The starting design was a nanobody for which the prediction found no dependable placement on its target, a Clp R domain-containing protein from Mycobacterium. All structures and binding changes described here came from computation, and none was measured.

Target sequence, possibly a single domain of the protein: MLSSDGITSRDLAWALTQLGSAAKRALRRAHDEAYHRQNDHISSLHLLLALMAERSDPVVRALQSRTNGLSALTAAVEEAQGPQRTPRFIHLVYAPNAKSIVFHAARRSKAVGSTDTTPAHMWWALSRHPHSRAGALLFHFDQLDYVERLTQKPF

Starting nanobody: QVQLQESGGGLVQAGGSLRLSCAASGNGFRINYMGWYRQAPGKERELVAGIYSNGKTYYADSVKGRFTISRDNAKNTVYLQMNSLKPEDTAVYYCAVNASDPSDPSYEGGYWGQGTQVTVSS

A model of the two together, with the target as the first chain:
């Protein structure tokens, strides 16, 4: 039962302190995706694309084995984000659903006794946001419940 | 900001029917997804049915064939027609909406209703 409402800047700041190195890489990649499209926000789609780009990640490997190498899902996410553009210096903030995904990934990490937030926790949190744009695409490709099952137990 | 108004819950006998409604309002936001979740006592909230702006629908296996989701785009209202209700359908039902800002496609928010009780007695 995950909601994007009521998550404060302080909650996000706390969640960002919990990130392990792989999760930090994913968030930097999500920032770069938004930045190179002149978006004002980091969205759930940027997070999804960033997580999928980590080919060594166990969730990504599992999706790849199930979904024809992820190509159709990747193309749909890229189309939904729009074209590449020349970057500008702009302050990026997290959109409400992206903020909620990051926050609940950190809470999940603590609930399962992990030392830091991992991409698996972010995948779990993403699967618990079916109303987000990223959740909608995962659902369209029959991956939403699968990702939840894959991430139900700690890796 | 998007505001949600849920209605249609109540007490019904097993085998009966209820129709839930959820109207979404908000200045300048596009409603991309509308759906229904439910939470029974002691259980996690689960997706029951959803409808996307392109008309695609989702149903949980436990309700497929009994529940129908529909959408009135002119009113930004989603309906859940619940037929052949069973005691295990007893839960608080929550409307959920995804809305985006057309002027910034990267901005998106998820919104939840306060919930409406559905009780199915034997």
């Amino acid at each position: 039962m995950l909601s994007s409402d009521g998550i404060t800047s302080r909650d996000l700041a706390w969640a960002l302190t919990q990130l392990g190195s792989a999760a930090k890489r994913a968030l930097r990649r999500a920032h770069d995706e938004a930045y190179h499209r002149q978006n004002d926000h980091i969205s759930s789609l940027h997070l999804l694309l960033a997580l999928m780009a980590e080919r060594s990640d166990p969730v990504v490997r599992a999706l790849q084995s199930r979904t024809n190498g992820l190509s159709a899902l990747t193309a749909a996410v890229e189309e939904a984000q729009g074209p590449q553009r020349t970057p500008r210096f702009i302050h990026l903030v997290y959109a409400p659903n992206a903020k909620s995904i990051v926050f609940h990934a950190a809470r999940r990490s603590k609930a399962v006794g992990s030392t830091d937030t991992t991409p698996a926790h972010m995948w779990w949190a993403l699967s618990r946001h079916p109303h987000s744009r990223a959740g909608a695409l995962l659902f369209h490709f029959d991956q939403l419940d699968y990702v939840e099952r894959l991430t139900q137990k700690p890796f | 900001q998007v505001q949600l108004q849920e209605s249609g819950g109540g007490l019904v006998q097993a085998g009966g029917s209820l129709r839930l409604s959820c109207a979404a309002s908000g200045n300048g936001f596009r409603i991309n997804y509308m759906g229904w979740y439910r939470q029974a006592p002691g259980k996690e909230r689960e997706l029951v049915a959803g409808i996307y702006s392109n008309g695609k629908t989702y149903y949980a296996d436990s309700v497929k064939g009994r529940f129908t989701i529909s959408r009135d785009n002119a009113k930004n209202t989603v309906y859940l027609q619940m037929n052949s209700l069973k005691p295990e359908d007893t839960a608080v039902y929550y409307c959920a909406v995804n809305a985006s800002d057309p002027s910034d496609p990267s901005y998106e928010g998820g919104y939840w209703g306060q919930g409406t009780q559905v009780t199915v007695s034997s």

Residues are numbered sequentially along each chain, without an antibody numbering scheme, and every mutation was in the binder.

Trial 1 made E108I in CDR3, and predicted affinity decreased. A carboxylate gave way to a branched hydrocarbon, but neither version had a reliable pose, so contacts could not explain the loss. The starting sequence remained the working design.

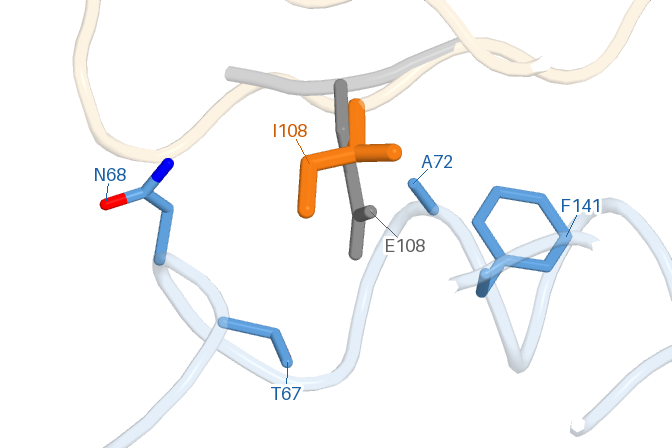
E108I with the old binder laid onto the new pose, showing the old side chain in gray, the new one in orange and target residues T67, N68, A72 and F141 in blue. Only one of the repeated predictions is pictured each time, with dashes for its possible hydrogen bonds; the description keeps to bonds found in a majority of the models.

Trial 2, G109A in CDR3, was predicted to boost binding. The nanobody now took a defined position, with the new methyl group against target P96. Alanine offers a small nonpolar surface to the proline ring and restricts the backbone more than glycine does, and either effect could have helped. G109A entered the working design.

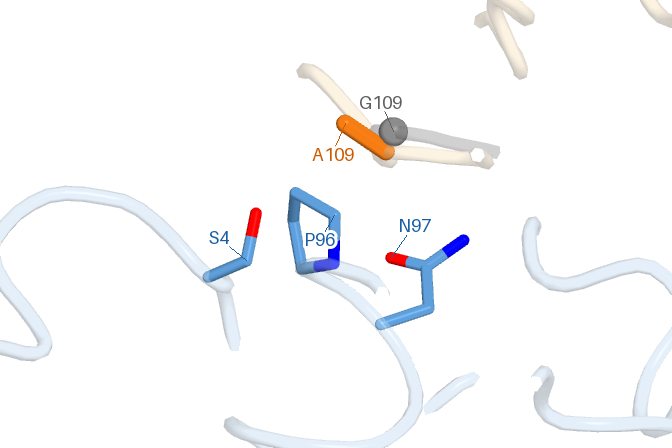
G109A beside target S4, P96 and N97.

In trial 3, Y111L in CDR3 made the modelled interaction weaker. The tyrosine had held no consistent contact with the target, yet with leucine the pose became uncertain. The ring may have supported the loop itself, though the contacts did not establish this. Y111 was kept.

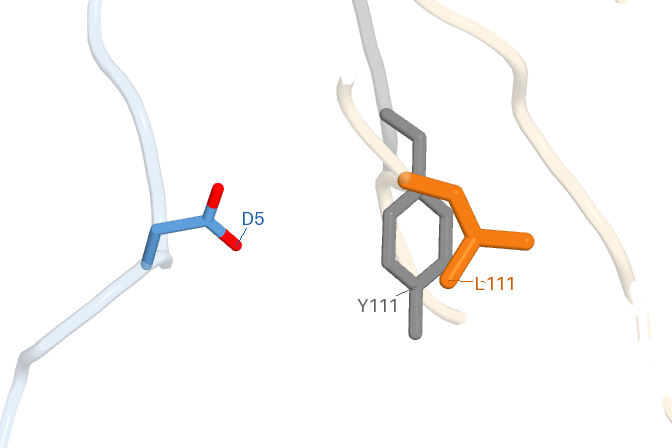
Y111L with target D5.

Trial 4 introduced Y52D in CDR2 and left predicted affinity about the same. Tyrosine had rested against target A136, whereas aspartate only grazed target H140. Elsewhere, binder N98 gained packing against target S132, which may have offset the lost contact. The mutation was not carried forward.

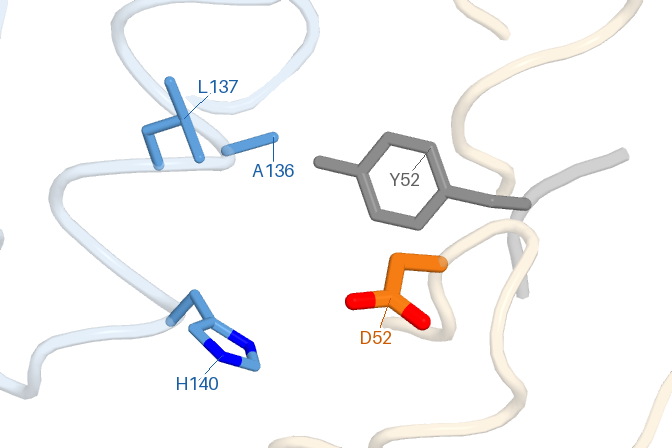
Y52D near target A136, L137 and H140.

Trial 5, N98P in CDR3, was computed to be strongly unfavorable. Asparagine had formed a hydrogen bond to the backbone of target H131, and the proline variant could not be placed reliably. Proline has no polar side chain and constrains the backbone, so it probably cost both that bond and the local loop shape. N98 stayed.

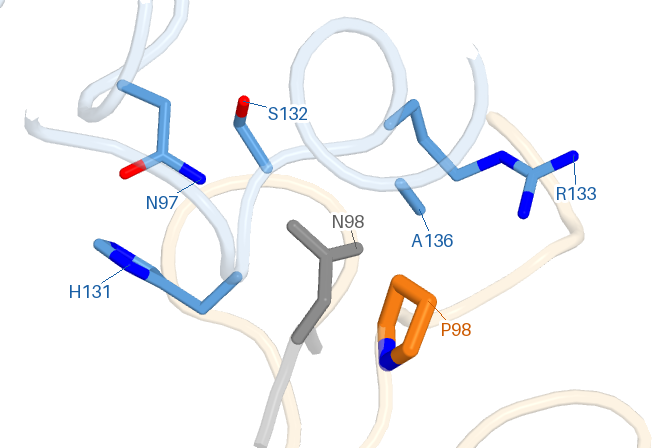
N98P with target N97, H131, S132 and R133.

In trial 6, Y107P in CDR3 was predicted to be severely damaging. The tyrosine had lain against target H41 and P96, both ring-bearing residues that suit an aromatic partner. With proline there was no settled pose, which could have reflected lost packing, a distorted loop or both.

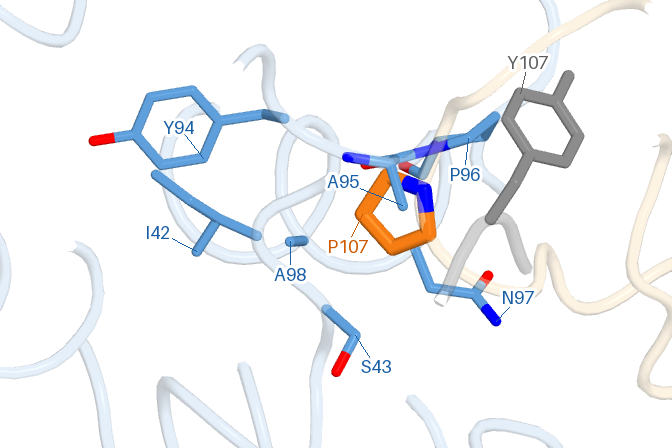
Y107P, with the variant laid onto the earlier design's pose, near target S43, A95, P96 and N97.

Trial 7 put Y107G into the same working design, and predicted affinity decreased. Glycine left no side chain to cover target H41 and P96, and the placement again became doubtful. Since a flexible residue and a rigid one both did worse, the missing ring was a likely common cause.

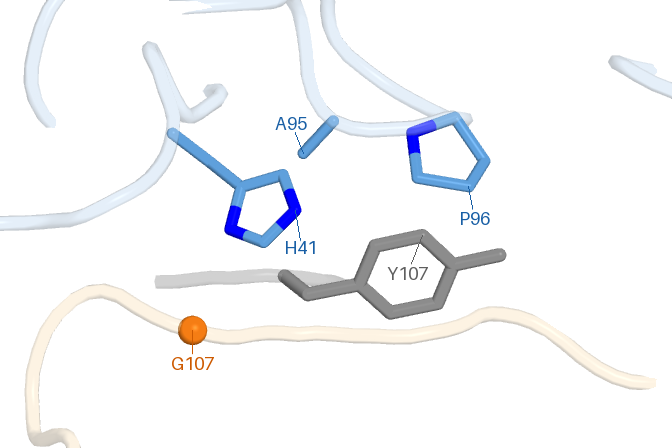
Y107G beside target H41, A95 and P96.

With Y107R in trial 8, the modelled interaction got much weaker. Arginine is large and has a flat end group, but it gave no dependable pose. Size alone apparently could not replace the tyrosine against target H41 and P96, and a flexible, charged chain may have been a poor match there.

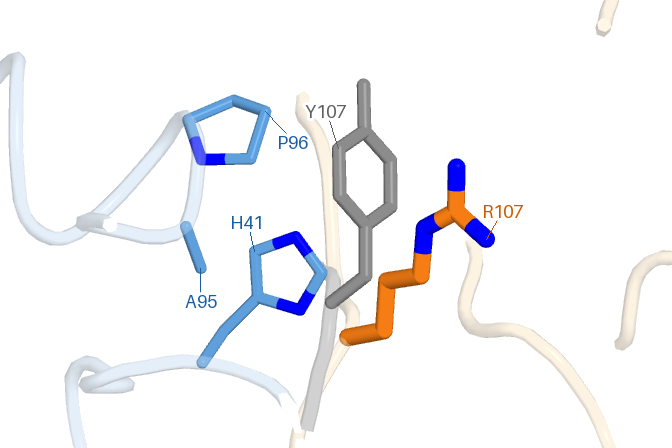
Y107R with target H41, A95 and P96.

Trial 9, Y107E, was predicted to diminish binding sharply. The negative side chain left the complex as ill-defined as the positive one had. This suggested that the patch at target H41 and P96 preferred a neutral ring to either charge, and the working design retained Y107.

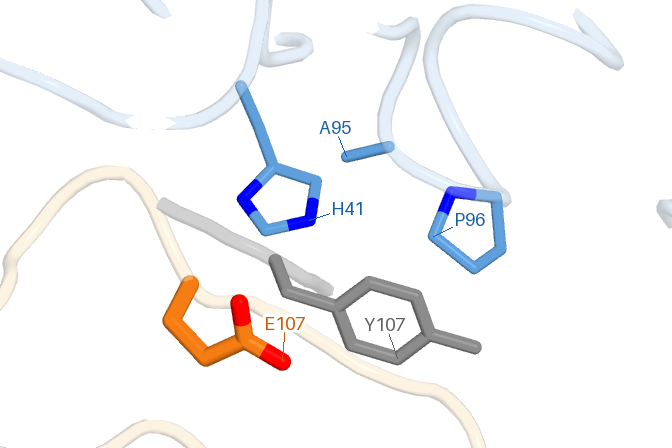
Y107E near target H41, A95 and P96.

Trial 10 made S106G in CDR3, and predicted affinity decreased greatly. Serine had fitted against target N39 and H41 while hydrogen bonding to the backbone of target D40 and H41. The glycine variant had no trustworthy placement. Removing the hydroxyl and loosening the chain probably undid an anchor on this target loop, and S106 was kept.

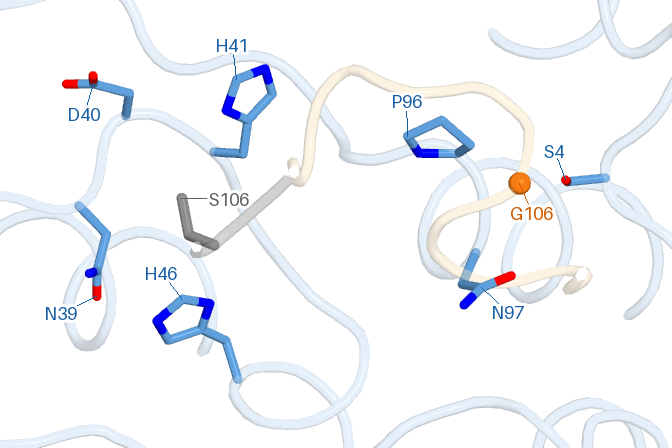
S106G, with the variant laid onto the earlier design's pose, near target N39, D40 and H41.

Trial 11 combined Y33N in CDR1 with A109D in CDR3, and the pair was computed to be highly unfavorable. Binder Y33 had leaned on target H131 and binder A109 on target P96, but the variant had no clear binding position. Both mutations put small polar groups where packing had been, and their effects could not be separated. Neither was retained.

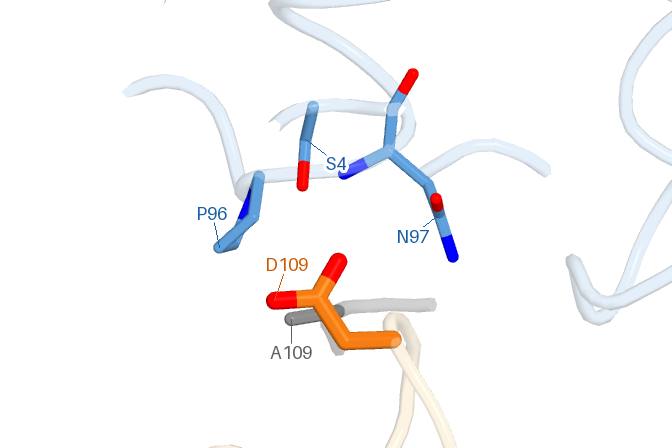
A109D beside target S4, P96 and N97.

In trial 12, A109M made the modelled interaction far weaker. Methionine is nonpolar like alanine, yet the defined pose against target P96 was lost. Alanine had now outperformed both glycine and methionine, suggesting a space that suited a methyl group and little more. A109 remained.

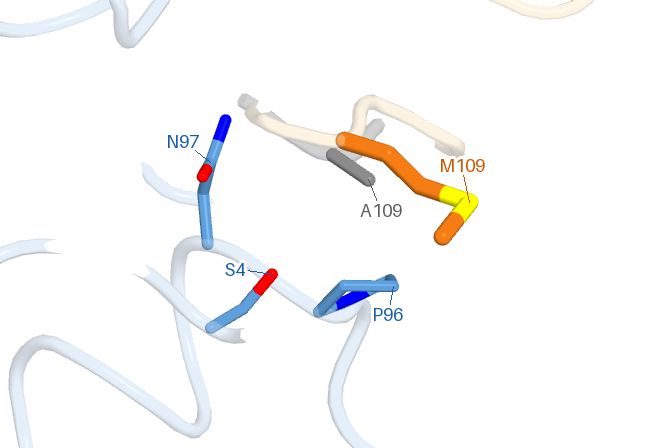
A109M with target S4, P96 and N97.

Trial 13, Y58L in CDR2, was predicted to boost binding greatly. Tyrosine had touched target F139 and H140, while leucine lay against F139 alone. Binder N98 gained a hydrogen bond to target N97. Meanwhile, binder E108 lost its bond to the backbone of target S44, and the backbone of binder G110 lost its bond to target N97. The smaller, nonpolar leucine may have fitted the phenylalanine better, although these mixed changes did not fully explain so large a gain. Y58L joined the working design.

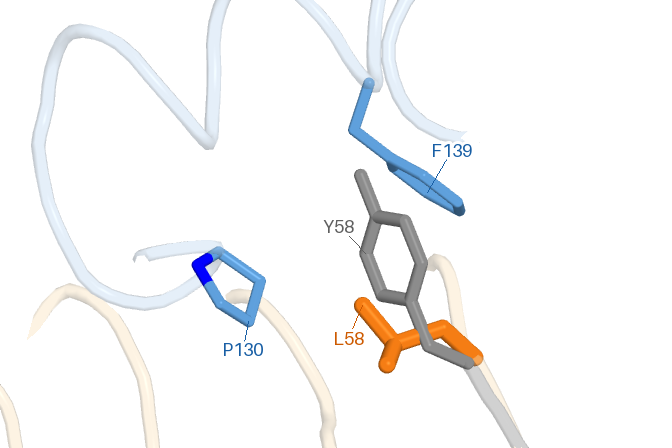
Y58L, with the old binder laid onto the new pose, beside target P130 and F139.

Trial 14 made E108L in CDR3, which was predicted to be very damaging. Glutamate had hydrogen bonded to target S44, N97 and the backbone of R133, and had nestled against N97, S132 and R133. Leucine cannot form those side-chain bonds, and the pose became unreliable. Together with the earlier isoleucine result, this pointed to a polar site poorly served by hydrocarbon. E108 stayed.

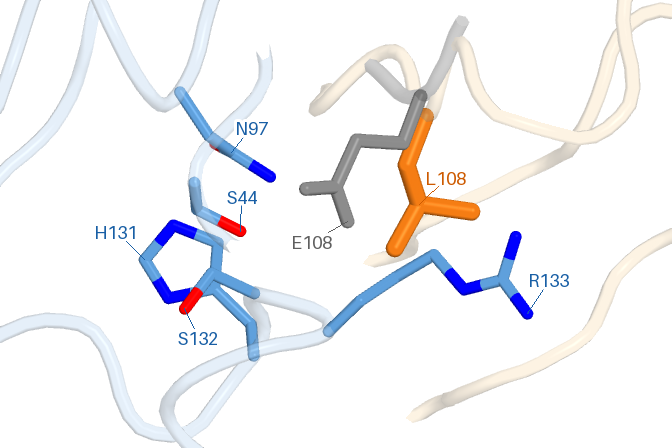
E108L among target S44, N97, S132 and R133.

In trial 15, Y107F was predicted to be tolerated, with essentially no change in binding. Phenylalanine covered target H41 and P96 as tyrosine had. Set against the other replacements here, this implied that the aromatic ring mattered and the hydroxyl was dispensable. The working design kept tyrosine.

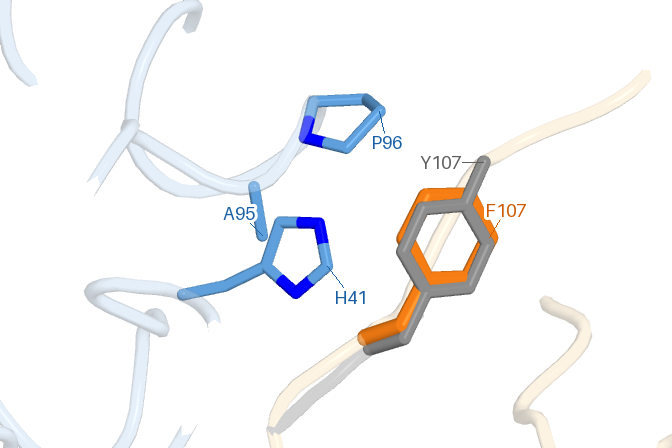
Y107F beside target H41, A95 and P96.

Trial 16 introduced Y33F in CDR1, and predicted affinity increased. The ring stayed against target H131, and the new contacts appeared elsewhere: binder framework residue Y37 hydrogen bonded to H131, while binder L47 and L58 met target P130. Removing the hydroxyl may have let this face of the nanobody settle closer to the target loop. Y33F was carried forward.

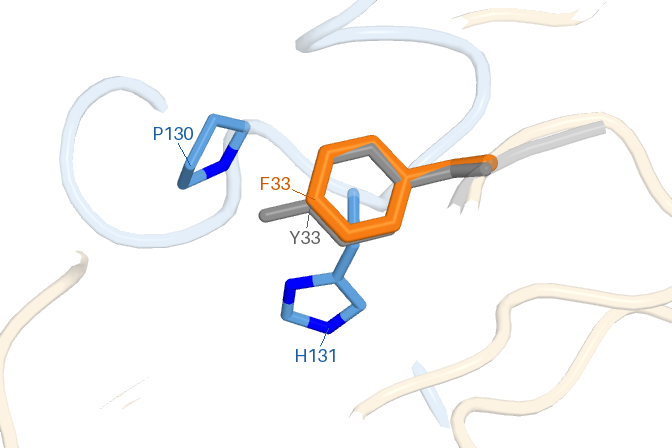
Y33F with target P130 and H131.

Trial 17 paired N98S with G110S, both in CDR3, and the modelled interaction got stronger. Binder S98 preserved the asparagine's hydrogen bonds to target N97 and the H131 backbone, along with its packing against H131. Binder S110 kept the backbone bond to target N97, which glycine had regained by this stage, and added side-chain bonds to N97 and H131. Binder E108 also gained a backbone-to-backbone bond with target N97. A fuller polar network plausibly explained the gain, but neither mutation was tested alone. Both entered the working design.

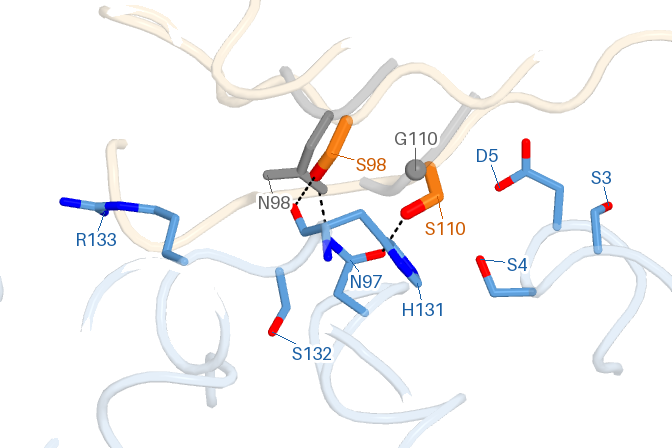
N98S and G110S near target S4, N97, H131 and S132.

Trial 18, S106N in CDR3, was computed to be roughly neutral. Asparagine still touched target N39, but exchanged serine's contacts with target D40 and H41 for packing and a hydrogen bond with target S43. Binder D104 lost its packing against target D40, and binder E108 lost a hydrogen bond to target S44. Unlike glycine, this polar side chain seemed able to find a substitute attachment. The working design kept serine.

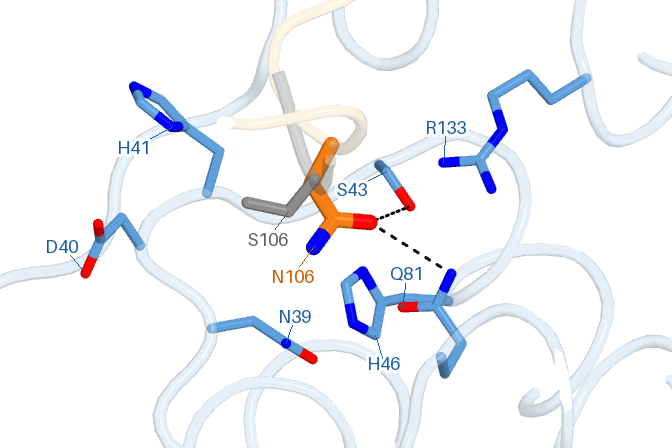
S106N among target N39, D40, H41 and S43.

The best design overall was the one from trial 17, carrying Y33F, Y58L, N98S, G109A and G110S. Its predicted binding was far stronger than that of the start, and its interface was modelled with confidence.

Final nanobody: QVQLQESGGGLVQAGGSLRLSCAASGNGFRINFMGWYRQAPGKERELVAGIYSNGKTLYADSVKGRFTISRDNAKNTVYLQMNSLKPEDTAVYYCAVSASDPSDPSYEASYWGQGTQVTVSS

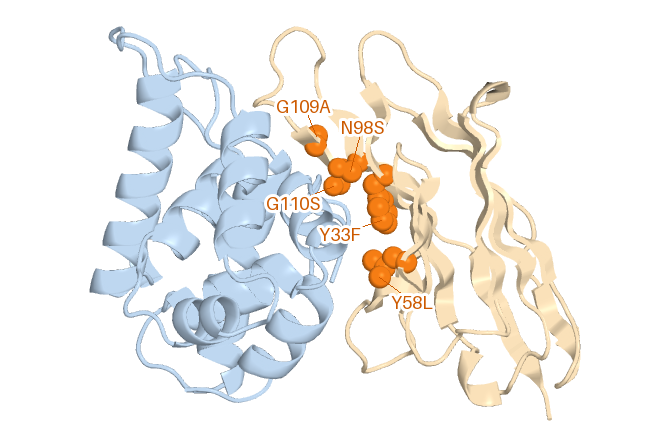
The whole final complex, with the target in pale blue, the binder in pale orange and the side chains that differ from the start as orange spheres.

Taken together, the predictions favored a CDR3 that combined close packing with hydrogen bonds. Binder position 107 needed an aromatic ring, tyrosine or phenylalanine, against target H41 and P96, and position 109 did best with a small alanine on P96. Position 106 accepted a compact polar residue, serine or asparagine, beside target N39. Glutamate at 108 suited the polar site formed by target S44, N97 and R133, while serines at 98 and 110, favored as a pair, linked target N97 and H131.

Outside CDR3, the predictions favored largely nonpolar contact, with phenylalanine at binder position 33 against target P130 and H131 and leucine at 58 against target P130 and F139, each preferred to tyrosine. Binder framework residues Y37, L47 and W112 added packing around target P130 and H131, and position 52 appeared less demanding. The changes to avoid, by the same predictions, were proline at 98, glycine at 106, loss of the aromatic ring at 107, a hydrocarbon side chain at 108, bulk at 109 and leucine in place of Y111, even though that tyrosine showed no lasting target contact.